# Reshaping a nanobody against a thioredoxin-like protein

A phenylalanine in a loop was the only aromatic residue at the binding site, beside strands bearing leucines, isoleucines and a lysine. The target was a thioredoxin-like fold domain-containing protein from an Anaerolineaceae bacterium, and the binder was a nanobody. Every structure and binding effect described here was predicted by computation rather than measured.

Target sequence: MDTLTVYIADDCWSCAETQRILEDVVPQFPNLLLNLVNTAEQPLPENVFAVPTYLLNGKIISLGNPTREALEKRLASIAAK

Starting nanobody: DVQLVESGGGSVQAGGSLRLSCAASGKIYDSYLMGWFRQAPGKEREGVAAGLRSGTERYYADSVKGRFTVSLDNAENTVYLQMNSLKPEDTALYYCAAVDILGPVDDGGDTWDYWGQGTQVTVSS

Co-folded model of the target and the binder:
């Protein structure tokens, strides 16, 4: 089970687009666990300092929002493995 | 197989400036995200600034925005951190770090793959 963790914040101008990207992409990957974390609920971990930040299995795959295509390609590459 | 070596640390008065350098060696791809972290004694390590080698976007912690600038010189495989308007709370050991955003994600390792040894920055009031 792969986990996509995405950090957002309340005063993050690009995080509304983050949510739209996730709504469009994540359902295509039924074996993917989405962990969407707002910094108002949990502080950022030591190795993450900006929002939005996308982690796949604990590794950074994007600072800021990727395009939908880029995220889809990245997630598809690990599902094929 | 990537090695990171920081330099440029030192002591300055509050309001002063320093420029840190991170020389990278080994196989370094355009998909590498490179950046800077810092850790003060007794505190958790925190991110400072980062940028993707293949891009122009740069990212900063809120505490340093407007004061610090990260830049990458891909021809020299070097990452810089220009630190202006320094404050005593910027005192820390500064680390260079790197991760391949297209690299393996199932190895259970750290969020960032490679770390330097650190360079000390001390800002006196």
């Amino acid at each position: 089970m792969d986990t996509l963790t995405v950090y957002i914040a309340d005063d993050c101008w690009s995080c509304a687009e983050t949510q739209r990207i996730l709504e469009d992409v994540v359902p295509q990957f039924p074996n993917l666990l989405l962990n969407l974390v707002n910094t108002a609920e949990q502080p950022l971990p030591e190795n993450v300092f900006a929002v939005p930040t996308y982690l796949l299995n604990g590794k950074i795959i994007s600072l800021g929002n990727p395009t939908r295509e880029a995220l889809e390609k990245r997630l598809a590459s690990i599902a094929a493995k | 197989d990537v090695q990171l070596v920081e330099s440029g640390g030192g002591s300055v008065q509050a309001g002063g400036s320093l420029r840190l350098s991170c020389a990278a060696s080994g196989k370094i791809y355009d998909s590498y995200l490179m950046g800077w972290f810092r850790q003060a004694p007794g505190k958790e390590r925190e991110g400072v600034a980062a940028g993707l080698r293949s891009g122009t976007e740069r990212y900063y912690a809120d505490s340093v925005k407007g004061r610090f600038t990260v830049s990458l010189d891909n021809a020299e495989n070097t990452v810089y951190l220009q630190m202006n308007s320094l404050k005593p709370e910027d005192t820390a050991l500064y680390y260079c770090a790197a991760v391949d955003i297209l690299g393996p994600v199932d190895d259970g390792g750290d969020t960032w793959d490679y770390w330097g040894q650190g360079t000390q920055v001390t800002v006196s009031s």

Numbering ran sequentially along each chain, without an antibody scheme. Each step altered the baseline, the best design so far, in its binding loops (CDR1 to CDR3).

## Step 1: G103A

Gly103 in CDR3 hydrogen-bonded through its backbone to the target's Arg74. Alanine made a poorer predicted binder and was dropped. The bond survived, so the contacts did not explain the loss; the loop may have needed glycine's conformational freedom.

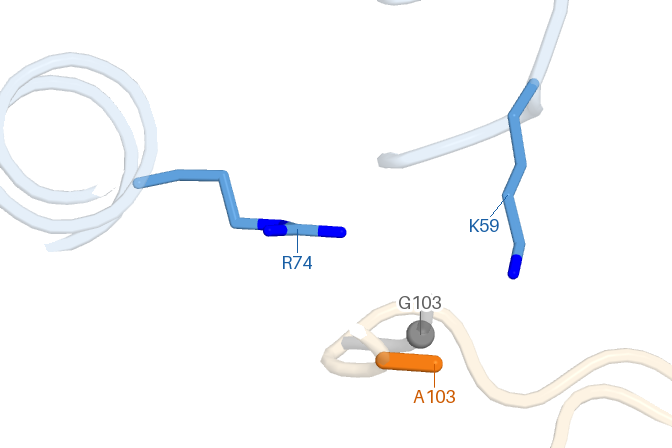
G103A near target Lys59 and Arg74, with the old side chain gray, the new one orange and target residues blue. Throughout, dashed lines are the polar contacts of just the one model drawn; the text counts only contacts that most of the models share.

## Step 2: L102E

The neighboring Leu102 only grazed the target's Arg74. With glutamate, predicted binding was essentially unchanged, and the baseline kept leucine. The new side chain also just brushed the arginine, forming no salt bridge despite their opposite charges.

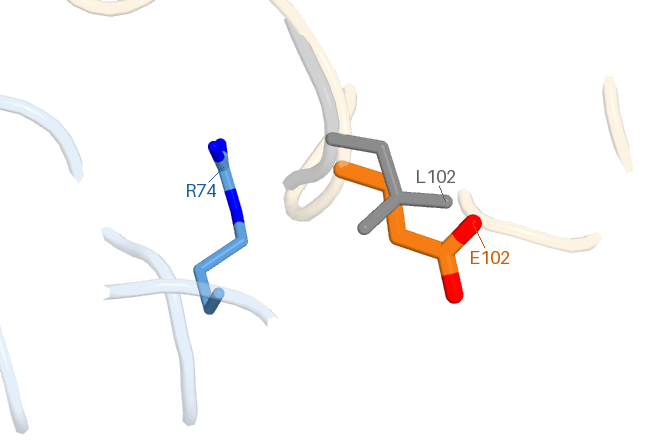
L102E beside target Arg74.

## Step 3: I101F

Ile101 in CDR3 rested against target Ile60 and Ile61, its backbone bonded to Arg74. The phenylalanine variant was a poorer predicted binder and was set aside. The ring kept those contacts and reached target Ser62, but the binder's Leu33 left Ile60 and its Arg45 lost a hydrogen bond to Asn47. Extra bulk probably disturbed the surrounding fit.

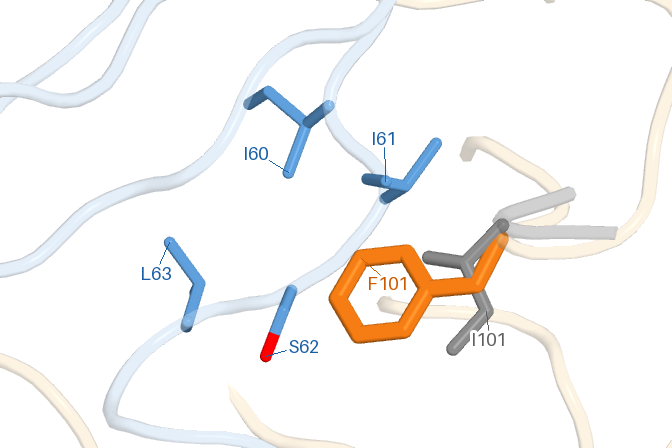
I101F with target Ile60, Ile61, Ser62 and Leu63.

## Step 4: A50I

The binder's Ala50, in CDR2, touched the target's loop phenylalanine, Phe49. Swapping in isoleucine gave a poorer predicted binder, so alanine stayed. Isoleucine also reached target Leu63, but the binder's Tyr59 lost its hydrogen bond to that residue, suggesting crowding.

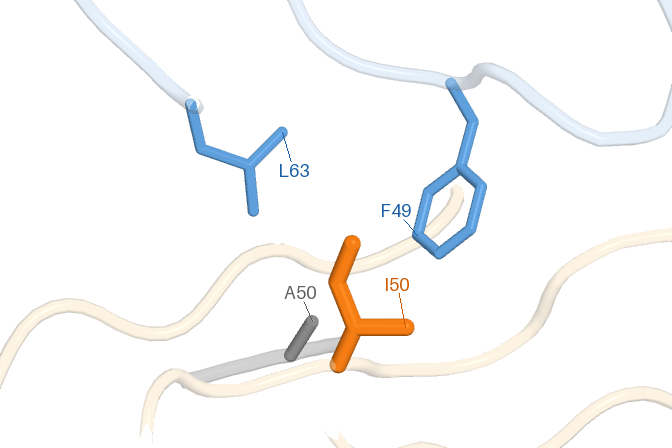
A50I with target Phe49 and Leu63.

## Step 5: W112Q

Trp112 in CDR3 lay against target Asn47 and Ile60 and hydrogen-bonded to the Asn47 backbone. Glutamine produced a far poorer predicted binder and was discarded. No reliable complex emerged. Glutamine can donate a hydrogen bond too, so the missing ingredient was probably the broad indole surface.

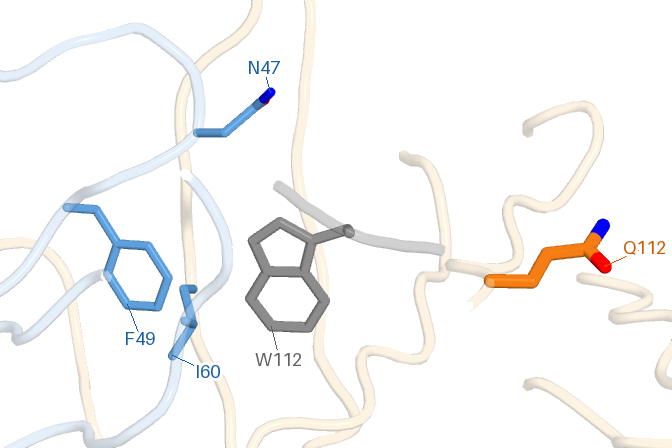
W112Q laid onto the earlier design's pose, with target Asn47, Phe49 and Ile60.

## Step 6: Y59T

Tyr59 in CDR2 touched target Leu63 and hydrogen-bonded to its backbone. With threonine, the nanobody was a better predicted binder and became the baseline.

Thr59 gave up that bond and settled against target Phe49. In the binder's framework, Trp115 met target Asn47, and Glu44 no longer sat near the like-charged target Glu46, while Ile101 in CDR3 lost touch with Ile60. The smaller side chain may have let the whole nanobody seat more comfortably.

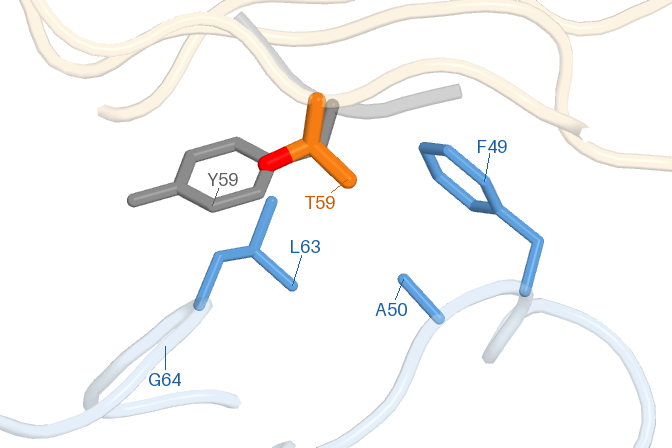
Y59T with target Phe49, Ala50, Leu63 and Gly64.

## Step 7: I101E

The binder's Ile101 still touched target Ile61 and bonded through its backbone to Arg74. A far poorer predicted binder resulted from glutamate, and isoleucine was retained. The variant could not be placed with confidence, plausibly because burying a charge against a hydrophobic strand is costly.

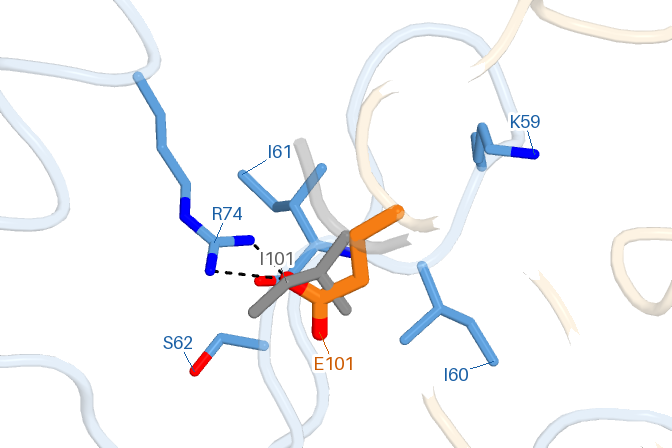
I101E with target Lys59, Ile60, Ile61, Ser62 and Arg74.

## Step 8: V105G

Val105 in CDR3 contacted target Leu56 and Lys59, with a backbone hydrogen bond to Asn57. Glycine left the nanobody a poorer predicted binder and was not kept. Only the hydrogen bond remained, implying that valine's nonpolar packing had been useful.

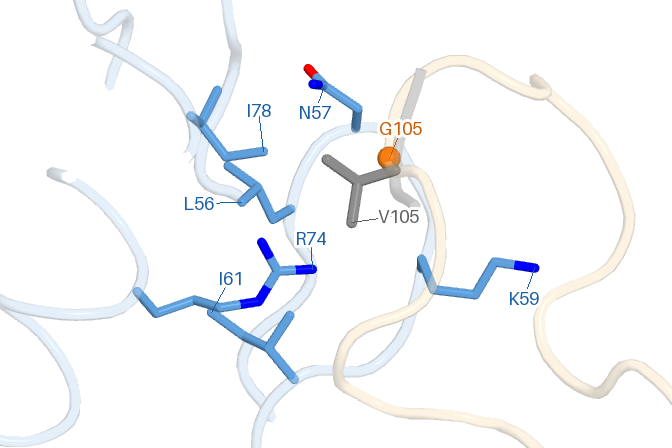
V105G with target residues including Leu56, Asn57 and Lys59.

## Step 9: T59W

The binder's Thr59 sat against target Phe49. Tryptophan there made a poorer predicted binder, leaving the baseline intact. Like the original tyrosine, it touched target Leu63 instead of Phe49, and the binder's Ile101 again met Ile60. Both large rings seemed to impose a similar, less favorable seating.

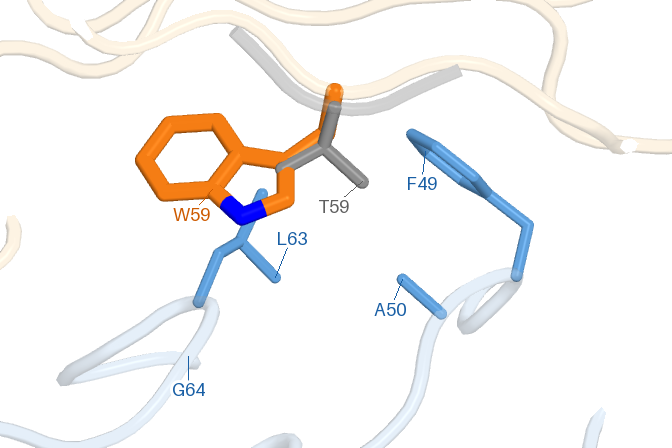
T59W with target Phe49, Ala50, Leu63 and Gly64.

## Step 10: L102G

This swap removed the side chain of Leu102, which scarcely reached target Arg74. The result was a poorer predicted binder, and leucine stayed. The glancing contact persisted, while the binder's Ala50 left Phe49 and its Ile101 regained Ile60. Since glutamate had been tolerated, glycine may have made the loop too flexible.

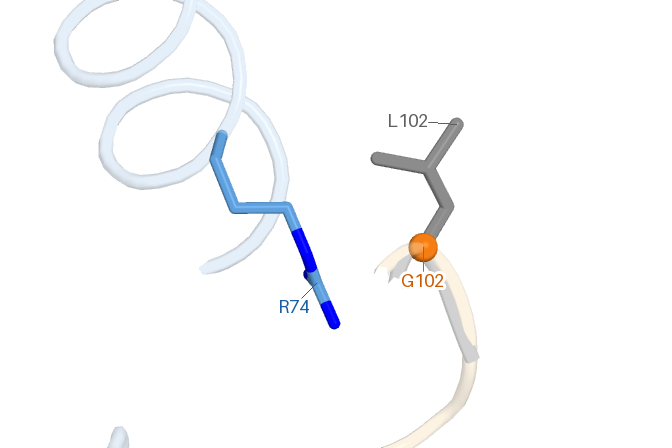
L102G beside target Arg74.

## Step 11: L33Y and G109N

Leu33 in CDR1 touched target Leu63, whereas Gly109 in CDR3 had no lasting contact. Together, tyrosine and asparagine made a better predicted binder, and both entered the baseline.

Tyr33 spread across target Ile60, Ser62 and Leu63 and hydrogen-bonded to the Leu63 backbone, while Asn109 leaned on Lys59. The binder's Val99 gained contact with Ile60, its Thr111 formed a backbone-to-backbone bond with that residue, and its Trp112 reached Leu63, although its Ala50 slipped off Phe49. A ring tipped with a hydroxyl plausibly suited a strand offering both greasy side chains and exposed backbone, but neither swap was tested alone.

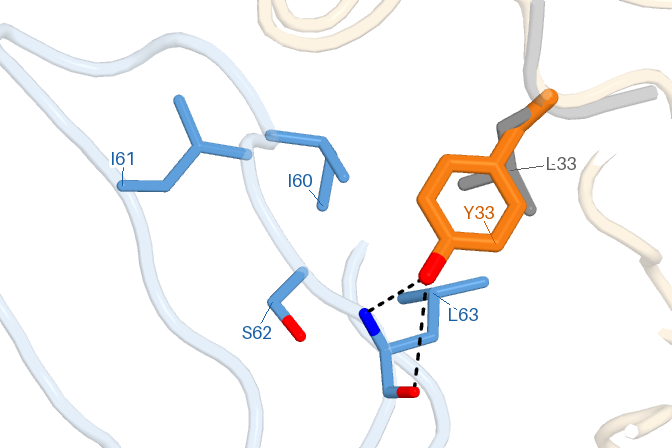
L33Y with target Ile60, Ile61, Ser62 and Leu63.

## Step 12: G108E

Gly108 in CDR3 had no steady partner on the target. The glutamate variant proved a better predicted binder and was carried forward. Glu108 itself only skimmed target Asn57. However, the backbones of the binder's Asp100 and Asp106 gained hydrogen bonds to Lys59 and Asn57, respectively, and its Ile101 returned to Ile60. The benefit was probably indirect, through a better-organized loop.

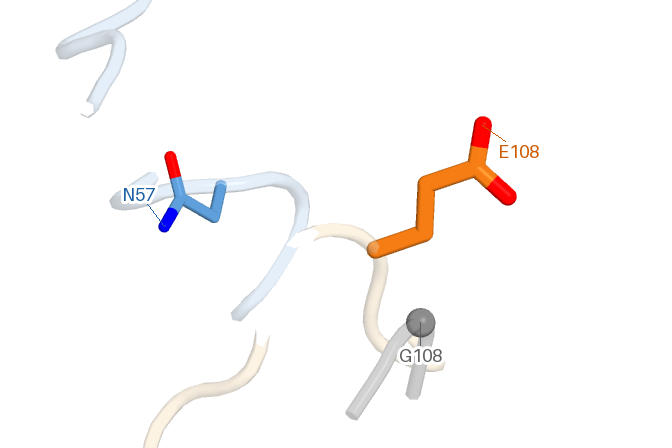
G108E beside target Asn57.

## Step 13: T111L

Thr111 in CDR3 touched target Asn47 and Ile60 and hydrogen-bonded to the backbones of Gly58 and Ile60. Leucine yielded a poorer predicted binder and was dropped. It kept only the packing against Ile60, and the binder's Val99 lost Lys59 and Ile60. A larger side chain without a hydroxyl apparently fitted badly so close to the target's backbone.

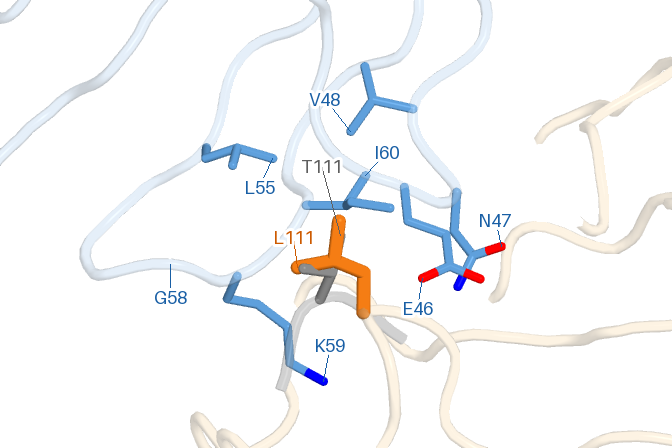
T111L with target residues including Asn47, Gly58, Lys59 and Ile60.

## Step 14: A50P

By now, the binder's Ala50 made only faint contact with target Phe49 and Leu63. Proline turned the nanobody into a far poorer predicted binder, so the baseline stood. Pro50 pressed against Phe49, and new contacts appeared with target Cys12 and Ile78, but the binder's Tyr33 lost Ile60, Ser62 and its bond to Leu63. Proline's constrained backbone may have distorted the support for that tyrosine.

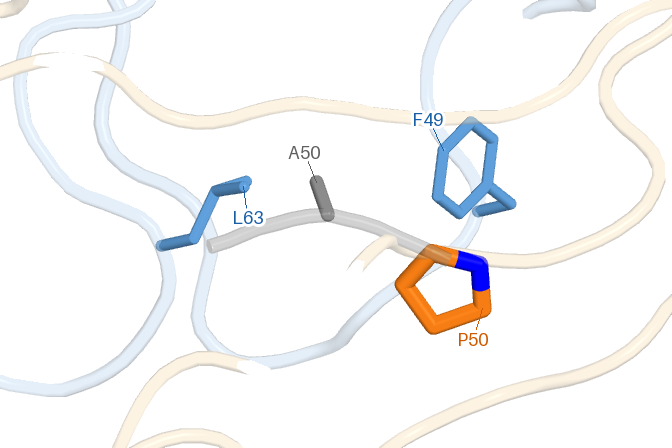
A50P with target Phe49 and Leu63.

## Step 15: T59Y and T111N

The binder's Thr59 now touched target Phe49 and Leu63, while its Thr111 engaged Asn47, Gly58 and Ile60. The double swap gave a far poorer predicted binder, and neither change was kept. Tyr59 recovered its bond to the Leu63 backbone, but Asn111 hardly reached Asn47 and Gly58, and the binder's Tyr33 and Val99 both lost Ile60. Earlier steps suggested that both swaps could have hurt, though their shares could not be separated.

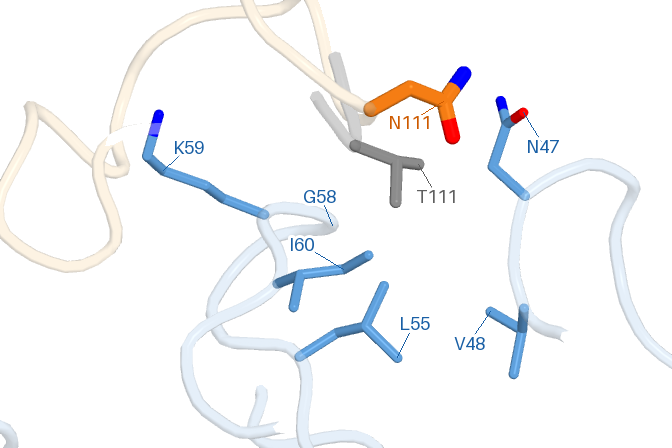
T111N with target residues including Asn47, Gly58 and Ile60.

## Step 16: V99W

Val99 in CDR3 nestled against target Lys59 and Ile60. With tryptophan, the design was a far poorer predicted binder and was discarded. Trp99 touched Ile60 and Ile61, but the nanobody shifted, pulling its Tyr33 off Ile60 and its Phe37 off Asn47 and Phe49. The ring was probably too large for the space.

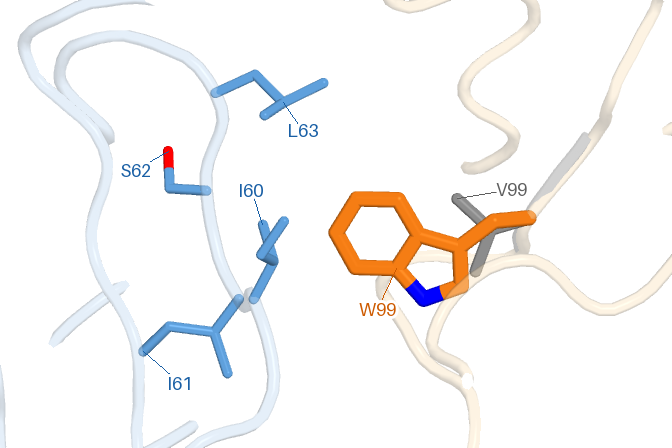
V99W with target Ile60, Ile61, Ser62 and Leu63, the old binder laid onto the new pose.

## Step 17: D100G and P104E

Asp100 and Pro104 in CDR3 each hydrogen-bonded through the backbone to target Lys59. Replacing them with glycine and glutamate made a far poorer predicted binder, and the baseline was unchanged. No dependable arrangement was found, leaving no contacts to interpret. Adding a glycine while removing a proline may have loosened the loop, but neither swap could be blamed individually.

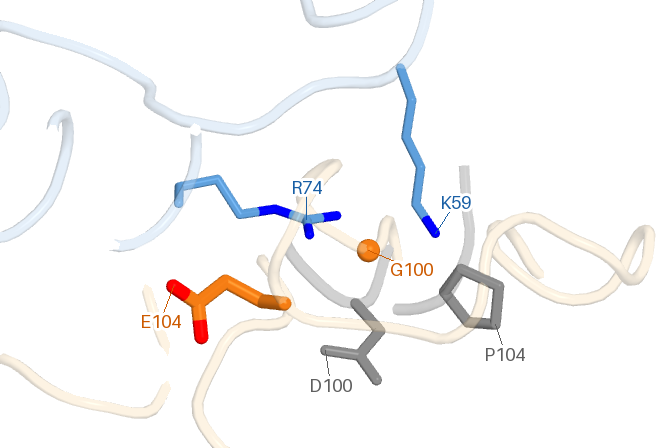
D100G and P104E laid onto the earlier design's pose, with target Lys59 and Arg74.

## The design with L33Y, Y59T, G108E and G109N

The best design overall came from step 12. It was a far better predicted binder than the starting nanobody, and its interface was modelled with confidence.

Final nanobody: DVQLVESGGGSVQAGGSLRLSCAASGKIYDSYYMGWFRQAPGKEREGVAAGLRSGTERTYADSVKGRFTVSLDNAENTVYLQMNSLKPEDTALYYCAAVDILGPVDDENDTWDYWGQGTQVTVSS

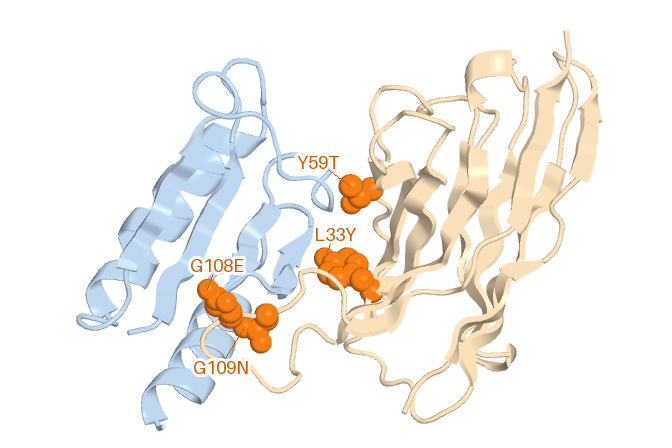
The whole final complex, with the target pale blue, the binder pale orange and side chains that differ from the start as orange spheres.

## What this target wanted

The predictions favored close packing along the target strand from Lys59 to Leu63. On the binder, that meant tryptophan at 112, compact hydrophobic residues at 99 and 101, and threonine at 111 for bonding to the target's backbone. Tyrosine at 33 and asparagine at 109 were favored as a pair.

Around that core, the predictions preferred a small threonine at binder position 59 against target Phe49, alanine at 50, valine at 105 against target Leu56, and glutamate over glycine at 108. The binder's Phe37, Arg45 and Trp115 held the target's Glu46 to Phe49 loop, and its Asp113 formed a salt bridge with Lys59.

The changes to avoid, by these predictions, were extra bulk at binder positions 50, 59, 99, 101 and 111, negative charge at 101, proline at 50, and loss of the ring at 112. CDR3 also fared better keeping glycine at 103, avoiding it at 102 and 105, and retaining the Asp100 and Pro104 pair.